# Editing a minibinder against a peptidase M24 domain-containing protein

The starting design was a helical minibinder of 83 residues, for which no reliable placement was found on its target, a peptidase M24 domain-containing protein. All structures and binding outcomes here were predicted by computer, and none was measured in an experiment.

Target sequence: MVHDNLSTEEIERASQLLSAQDKAVALFEEIERDLIRPGITEKALNAEIYQLGLDRYGIKTHWHKRVIRSGPNTLSPFSDNPPDRVIQADDILVVDLGPVFEAWEADFGRTFVLGDDPNKKKLRDALEPIWNTVKAKYRENPDMSGDELYNISCQVAKQEGWDFGADIAGHLVGSFPHERIPRDRISLYIAKGNNDSMGLSGRDGFKRHWILEIHLHDRARGFGGFYEQLLTVD

Starting binder sequence: SKEFFERYFQMANDIWDIYGTAKTPKEAKKRLEEHKEKYAGSPRLSELYNELLKEIKNAKTWRDLYRGIRKWGVKAYRRVYGQ

Structure prediction before any mutation:
């Protein structure tokens, strides 16, 4: 692939996205260390995560709703609002945040296991290697379509023994406000039916940047996991 | 207020909808200029929107418009959340 290094502006855009992700990494380390615990509800943890992000990182807005899902709620699609629940000592827990740092978007998701359940640990531990394998496949052909990368994501998950738990494997990311394509919503997503090359620039000639997100389900045992971060910037 | 933030987010969505559905940069700019009247009843929203119109005043290309919208996004964010 020919990388378009037209300008210092493309370098700066990539740098700002990576900087936003680095701050999200630091935020998630604090969330895991200081906030995640059994006995708190998902809703209360959400409020604590909001306050931590505001106080420590100046995060005043999230470009998508904060998703805090534990145990069976980890199987709920993003669009659902499952009932609140108390996080249990043996839970698997998903946190998915879209924090805005100085008008640049992060999109960052991780899965935590509170106890010692070997099946929950196995799912959590599979997420990052699968994410890296899908990224490596993308790097072999960065001009592939969103449909192709979605199918690859599902195939890699299946080969590793998991159901893929969503109808998307990613989407565009950039500066806030979050970009929309109102008459072609599918082009925003790594999803079945997006036959456009992921390497296409926007109509403005700027490189598009993508989030890759891996959703794994253990339907037999009734839980899932999630792993999400920048695909196109290192 | 909650209503102000909801309208601010809708403003940002409307700007991108116009940018994404226009056939030419000239059409997009015209539609963005006409869209201003949506905010006539709100001095604070009108001021935010007028900053967009300043950023795109001399825009001629899709890249110019995108840069203007992005610069507006940063400035508007700072005004909405930094005051």
């Amino acid at each position: 692939m020919v990388h378009d290094n037209l300008s210092t502006e493309e370098i700066e855009r990539a740098s700002q996205l990576l900087s936003a992700q680095d701050k999200a990494v630091a935020l998630f380390e604090e969330i895991e260390r200081d906030l995640i615990r059994p006995g708190i509800t998902e809703k209360a943890l959400n409020a604590e995560i909001y306050q931590l992000g505001l106080d420590r990182y100046g995060i005043k807005t999230h470009w998508h709703k904060r998703v805090i899902r534990s145990g069976p709620n980890t199987l709920s699609p993003f669009s659902d609002n499952p009932p609140d629940r108390v996080i249990q000592a043996d839970d698997i827990l998903v946190v998915d945040l879209g924090p805005v740092f100085e008008a640049w978007e992060a999109d960052f998701g991780r899965t935590f296991v509170l106890g010692d359940d070997p099946n929950k640990k196995k799912l959590r531990d599979a997420l990052e290697p699968i994410w890296n394998t899908v990224k490596a496949k993308y790097r072999e052909n960065p001009d592939m379509s969103g449909d192709e990368l979605y199918n690859i994501s599902c195939q890699v998950a299946k080969q590793e023994g998991w159901d893929f738990g969503a109808d998307i494997a990613g989407h565009l990311v950039g500066s806030f406000p979050h970009e929309r394509i109102p008459r072609d919503r599918i082009s925003l997503y790594i999803a079945k039916g997006n036959n456009d090359s992921m390497g296409l620039s926007g109509r403005d000639g700027f490189k598009r940047h993508w989030i890759l997100e891996i959703h794994l389900h253990d339907r037999a045992r009734g839980f899932g996991g999630f792993y999400e971060q920048l695909l196109t910037v290192d | 207020s909650k209503e102000f933030f909801e309208r601010y987010f809708q403003m940002a969505n409307d700007i991108w909808d116009i940018y994404g559905t226009a056939k030419t940069p000239k059409e997009a700019k015209k539609r963005l200029e006409e869209h201003k009247e949506k905010y006539a009843g709100s001095p604070r929203l009108s001021e935010l929107y007028n900053e967009l119109l300043k950023e795109i005043k001399n825009a001629k290309t899709w890249r110019d418009l995108y840069r203007g919208i992005r610069k507006w996004g940063v400035k508007a964010y700072r005004r909405v959340y930094g005051q």

Each candidate was made by editing the binder in the best design so far.

## Gly20Asn and Val74Ile

The first candidate combined Gly20Asn in helix 1 with Val74Ile in helix 4. Without a settled starting pose, neither old residue had contacts to assign. Carrying these edits, the modelled complex appeared more stable than the start, and both were kept.

Asn20 hydrogen-bonded to the target's Glu179 and the backbone of its Arg180, while Ile74 rested against target Ala103. Asparagine offers polar groups that glycine lacks, and isoleucine adds nonpolar surface, so either or both may have helped seat the binder.

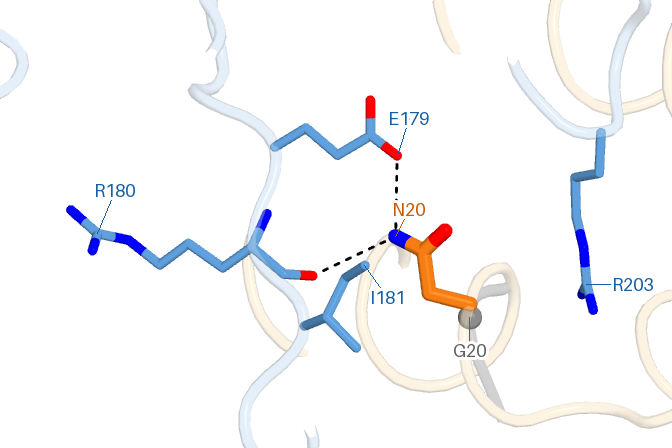
Gly20Asn beside target Glu179, Arg180, Ile181 and Arg203, with the old side chain gray, the new one orange and target residues blue. In every panel, a dashed line is a polar contact in that particular model; a bond that most other predictions lack is treated as absent in the text.

## Trp72Tyr and Gln83Asp

Trp72 in helix 4 had only grazed target Pro177, and Gln83, at the binder's tail, had no lasting target contact. In the computational screen, Trp72Tyr with Gln83Asp was predicted to leave binding about unchanged, and the edits were set aside.

Neither new residue engaged the target steadily, and binder Arg63 lost its contact with target Leu6. Both edited positions probably lay outside the working interface.

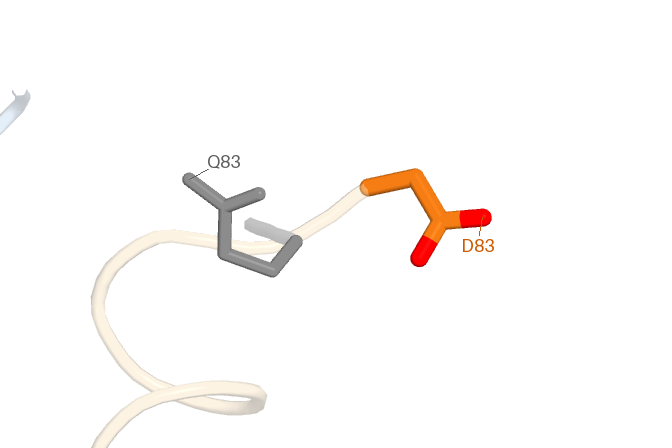
Gln83Asp, with the old binder overlaid on the new pose and no target residue near enough to draw.

## Asn13Lys

Asn13Lys put a long, positive side chain in helix 1, where asparagine had brushed target His178 and Arg180. The edit appeared to impair predicted binding and was dropped.

The binder no longer had a well-defined placement. Repulsion from target Arg180 was one possible cause, but there were no dependable contacts to check this against.

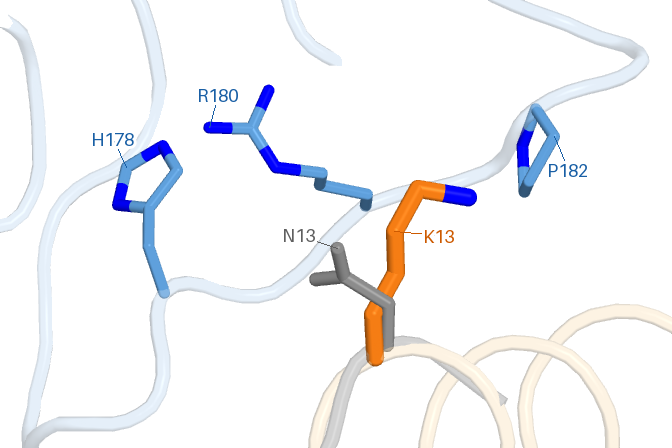
Asn13Lys overlaid on the earlier design's pose, near target His178, Arg180 and Pro182.

## Phe9Lys

Phe9Lys removed a helix 1 ring that had lain against target Phe176. With this edit, the computed complex looked about as stable as the best design so far, so Phe9 stayed.

Lys9 made only glancing contact with target Thr61 and His62. This suggested that the pairing of the two rings was dispensable, perhaps because binder Tyr77 also covered target Phe176.

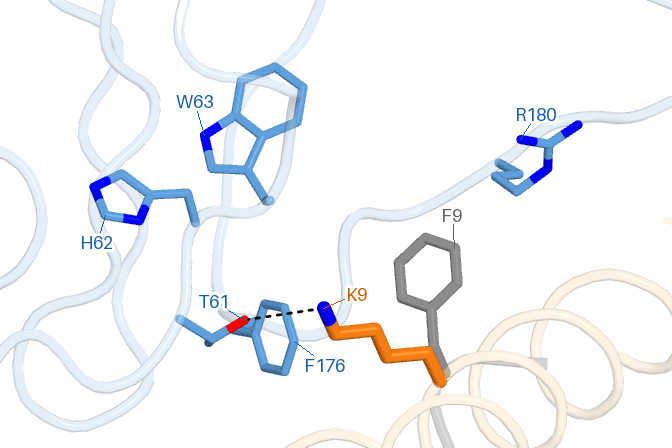
Phe9Lys with target Thr61, His62, Trp63, Phe176 and Arg180.

## Asp17Glu, Tyr19Glu and Asn20Gln

These edits all fell in helix 1. Asp17 had touched target Pro182 and formed a salt bridge with target Arg183. Tyr19 had hydrogen-bonded to target Arg203 and Asp204, and Asn20 to target Glu179 and Arg180. The candidate was predicted to bind about as well as the best design so far and was not adopted.

Glu17 lost steady contact, Glu19 formed a salt bridge with target Arg203, and Gln20 kept the bond to the target's Arg180 backbone but not to its Glu179. Elsewhere, binder Arg67 gained a bond to the backbone of target Asp204, while binder Ala22 and Trp62 let go of target Arg203. Gains and losses may have roughly cancelled.

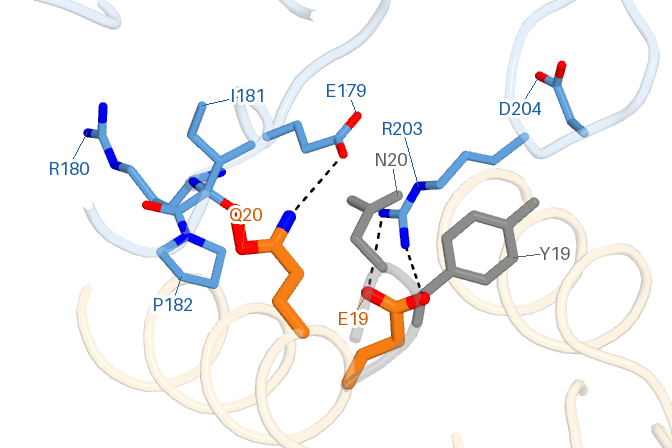
Asn20Gln and Tyr19Glu with target Glu179, Arg180, Pro182, Arg203 and Asp204.

## Arg63Lys, Arg67Lys and Tyr77Ile

In helix 4, Arg63 had hydrogen-bonded to the target backbone at Asp204 and Gly205, and Arg67 had paired with target Glu9 and leaned on target Phe206. Tyr77 had nestled among the target's Val100, Glu102, Ala103 and Phe176. Together, the three replacements appeared to impair modelled binding, and none was kept.

No reliable pose emerged. Lysine preserves arginine's charge but not its flat, branched hydrogen-bonding group, and isoleucine lacks tyrosine's reach. Any of these losses could have mattered.

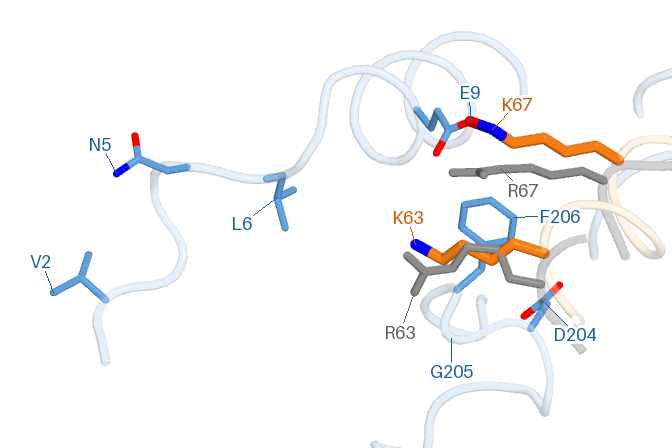
Arg63Lys and Arg67Lys with target Leu6, Glu9, Asp204, Gly205 and Phe206.

## Asn20Ser, Arg67Lys and Gly73Val

This candidate shortened Asn20, the partner of target Glu179 and Arg180, and replaced Arg67, which had met target Glu9 and Phe206. It also enlarged Gly73 in helix 4, which had skimmed target Phe176 and Pro177. The predicted complex appeared far less stable than the best design so far, and the edits were discarded.

The binder's position became uncertain. Serine may have been too short for asparagine's bonds, or valine may have crowded the target loop, but neither effect could be separated from that of Arg67Lys.

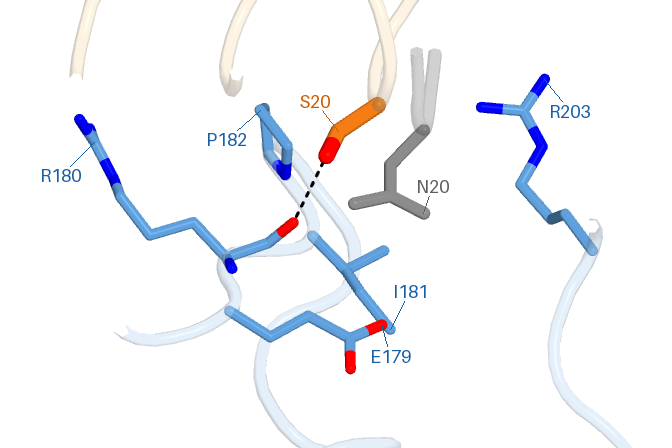
Asn20Ser with target Glu179, Arg180, Ile181, Pro182 and Arg203.

## Asn13Met, Asn20Asp and Arg70Asn

Asn13 had lightly touched target His178 and Arg180, and Asn20 had bonded to target Glu179 and Arg180. Arg70 in helix 4 had hydrogen-bonded to target Ser175, close to the positive charge of target Arg13. In the screen, replacing all three was predicted to weaken binding greatly, and the candidate was dropped.

It had no settled pose. Aspartate cannot donate hydrogen bonds as asparagine's amide does, and it would bring a negative charge toward target Glu179. That was a plausible cause, as was the loss of Arg70's bonds.

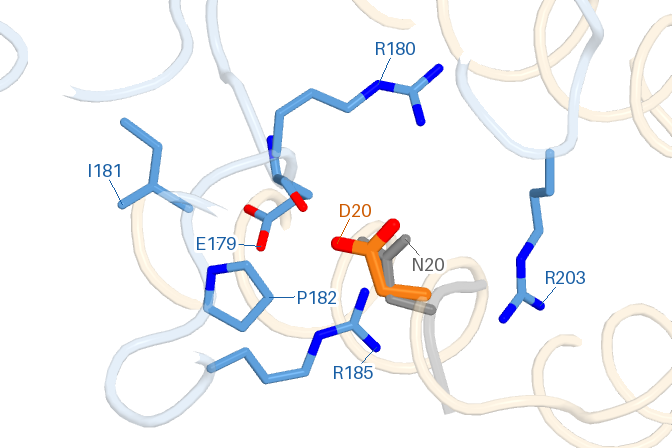
Asn20Asp with target Glu179, Arg180, Ile181, Pro182, Arg185 and Arg203.

## Tyr77Gln

Tyr77Gln exchanged the helix 4 ring lying against target Val100, Glu102, Ala103 and Phe176 for a flexible amide. The edit appeared to impair computed binding, so Tyr77 was retained.

This change alone left the binder without a dependable placement. The largely nonpolar patch probably needed a broad surface that glutamine could not supply.

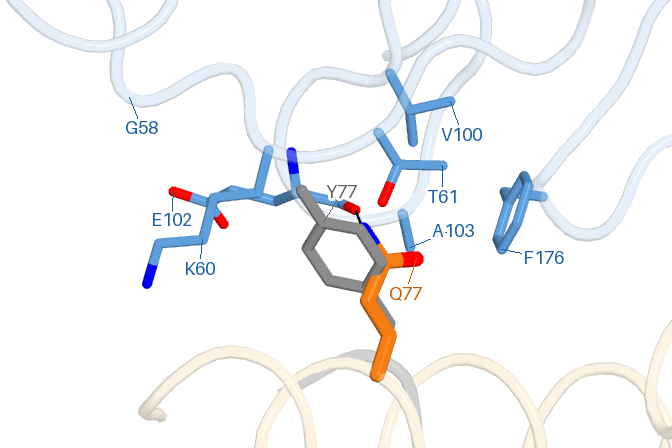
Tyr77Gln with target Lys60, Thr61, Val100, Glu102, Ala103 and Phe176.

## Asn13Lys, His35Asn and Tyr66Glu

Asn13 had sat at the edge of target His178 and Arg180, His35 in helix 2 had no stable target contact, and Tyr66 in helix 4 had pressed against target Asp204 and Phe206. Carrying the three edits, the modelled complex appeared far more stable, and this candidate became the best design so far.

Lys13 lay along target Arg180 despite their shared charge. Glu66 touched target Arg203 and Asp204, with the negative charges of target Glu179 and Asp204 close by. Binder Asp17 gained a salt bridge to target Arg180, binder Arg67 a bond to the target's Asp204 backbone, and binder Phe9 a contact with target Thr61. Binder Tyr19 and Ala22 lost their hydrogen bonds to the target.

The new side chains' own contacts did not readily explain the gain, which may have reflected a wider adjustment of the interface. Asn13Lys had fared worse alone, so its effect either depended on the other edits or was outweighed by them.

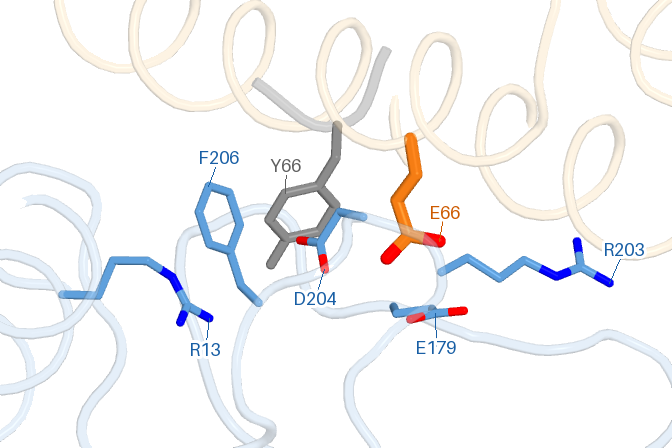
Tyr66Glu with target Arg13, Glu179, Arg203, Asp204 and Phe206.

## Lys13Arg and Arg67Glu

Lys13Arg kept the positive charge beside target Arg180. Arg67Glu reversed the charge of a residue that had touched target Phe206 and bonded to the backbone of target Asp204. The pair was predicted to weaken binding sharply and was not carried forward.

No clear pose remained. Glutamate at 67 could not donate that hydrogen bond and might be repelled by target Asp204, although the bulkier arginine at 13 could also have contributed.

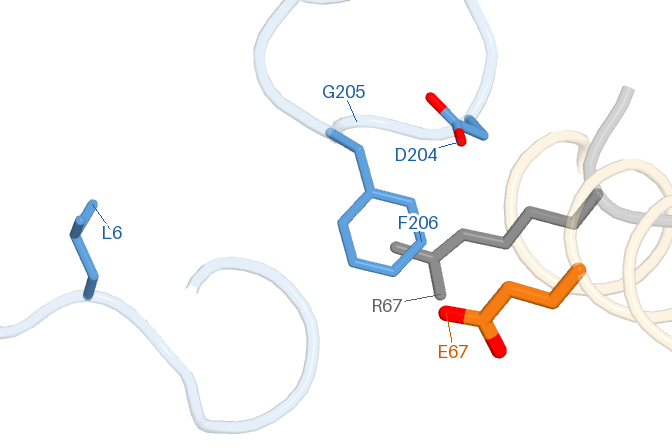
Arg67Glu with target Leu6, Asp204, Gly205 and Phe206.

## Glu66Tyr

Glu66Tyr restored the original residue where glutamate had touched target Arg203 and Asp204. The reversal appeared to impair predicted binding severely, and Glu66 stayed.

Tyr66 touched the same residues and hydrogen-bonded to target Glu179. However, binder Trp16 and Asn20 lost their contacts with that glutamate, and Trp16 also lost its bond to the target's Pro177 backbone. New bonds from binder Asn20 to target Arg203 and from binder Arg70 to target Ser175 apparently did not compensate. This single edit isolated the value of Glu66 in this background, where it may have let neighbouring side chains engage the target better.

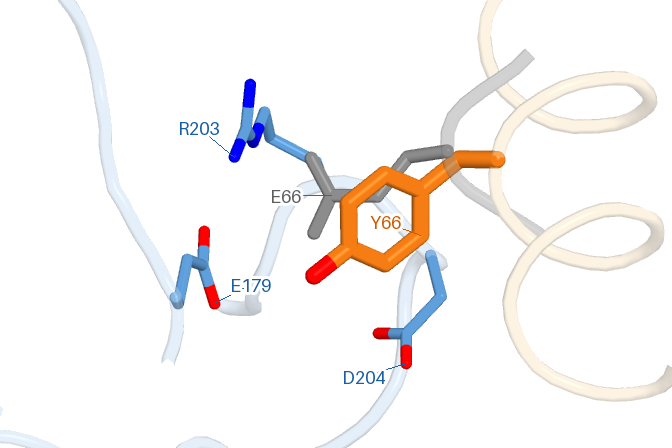
Glu66Tyr with target Glu179, Arg203 and Asp204.

## Phe5Glu

Phe5Glu replaced a ring early in helix 1 that had made no consistent target contact. With it, the computed complex appeared more stable than the best design so far, and the edit was kept.

Glu5 just reached target Lys60 and Thr61, while binder Tyr81 lost a backbone hydrogen bond to that lysine. Loose attraction to the lysine's charge may have helped, but such faint contacts did not establish a reason.

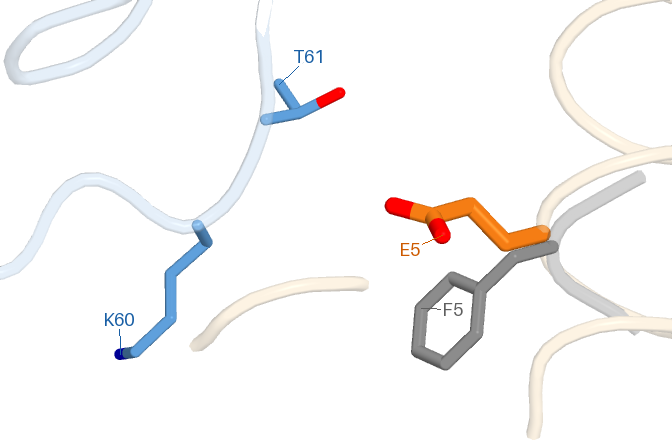
Phe5Glu with target Lys60 and Thr61.

## Asp17Val, Tyr19Trp and Glu66Lys

Asp17 had formed a salt bridge with target Arg180 and touched target Pro182. Tyr19 had rested on target Arg203, and Glu66 on target Asp204. In the screen, the three replacements were predicted to weaken binding greatly, and all were discarded.

The binder could not be placed reliably, even though lysine at 66 might have seemed a natural partner for the target's nearby acids. The lost salt bridge, the larger ring or repulsion between binder Lys66 and the arginines of its own helix could each have been responsible.

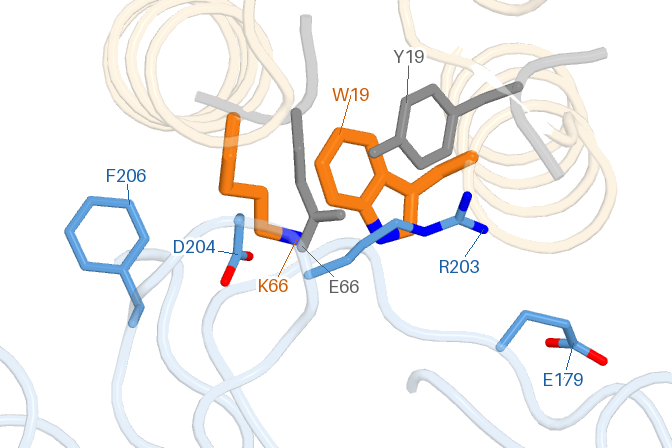
Glu66Lys and Tyr19Trp with target Glu179, Arg203, Asp204 and Phe206.

## Phe9Ile, Arg63Lys and Tyr77Ile

Phe9 had contacted target Phe176, Arg63 had lain against target Asp204, and Tyr77 had covered target Val100, Glu102, Ala103 and Phe176. Editing all three appeared to impair modelled binding heavily, and the candidate was set aside.

Again there was no trustworthy pose. Position 9 had earlier tolerated lysine whereas 77 had not tolerated glutamine, which made Tyr77Ile a reasonable suspect. Still, removing both rings from target Phe176 at once, or changing Arg63, may have added to the loss.

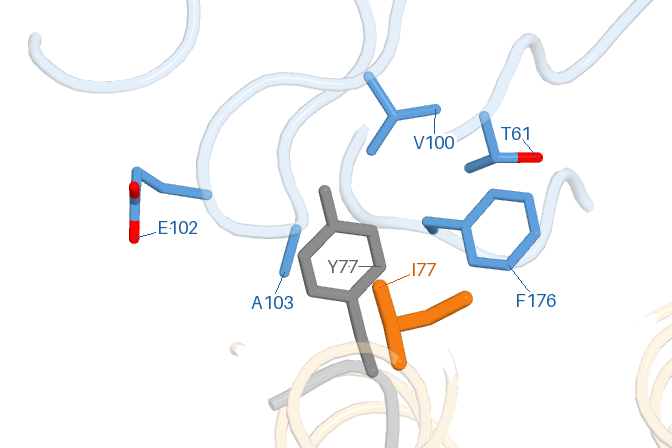
Tyr77Ile overlaid on the earlier design's pose, near target Thr61, Val100, Glu102, Ala103 and Phe176.

## The final design and what the target wants

The best design overall was the Phe5Glu candidate, which also carried Asn13Lys, Gly20Asn, His35Asn, Tyr66Glu and Val74Ile. It was predicted to bind far better than the start, with helices 1 and 4 confidently placed against the target's loops.

Final binder sequence: SKEFEERYFQMAKDIWDIYNTAKTPKEAKKRLEENKEKYAGSPRLSELYNELLKEIKNAKTWRDLERGIRKWGIKAYRRVYGQ

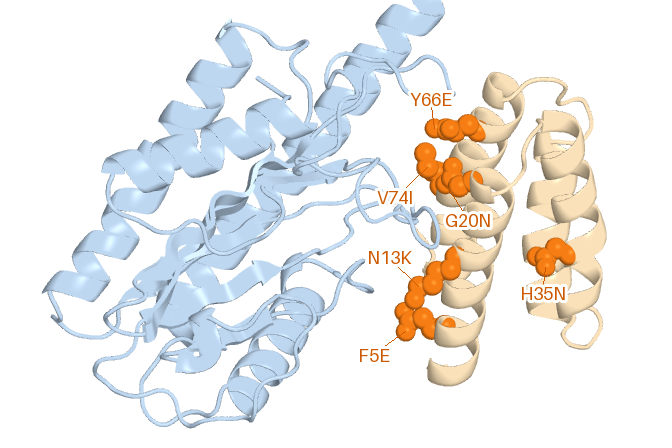
The whole final complex, with the target pale blue, the binder pale orange and side chains that differ from the start as orange spheres.

On helix 1, the predictions favored hydrogen-bonding partners for the target loop from Pro177 to Pro182. Binder Trp16 bonded to that loop's backbone, Asp17 paired with target Arg180, and Asn20 bridged target Glu179 and the Arg180 backbone. An amide seemed to suit position 20, since glutamine was tolerated while candidates with serine or aspartate fared far worse, always alongside other edits.

On helix 4, they favored nonpolar bulk at 74, against target Ala103 and Trp104, and an aromatic ring at 77, against target Val100 and Phe176. Around target Asp204, they favored glutamate at 66 among arginines at 63, 67 and 70. Binder Arg70 formed salt bridges with target Glu179 and Asp204, which may have made the extra acid tolerable. At the rim, glutamate was preferred to phenylalanine at binder position 5.

The predictions argued most directly against glutamine at 77 and a return to tyrosine at 66. Candidates that replaced the interface arginines, even with lysine, or enlarged Gly73 also lost ground, though those edits were never tested alone. Nearby charges were an incomplete guide, as the favored design placed like charges together at binder positions 13 and 66.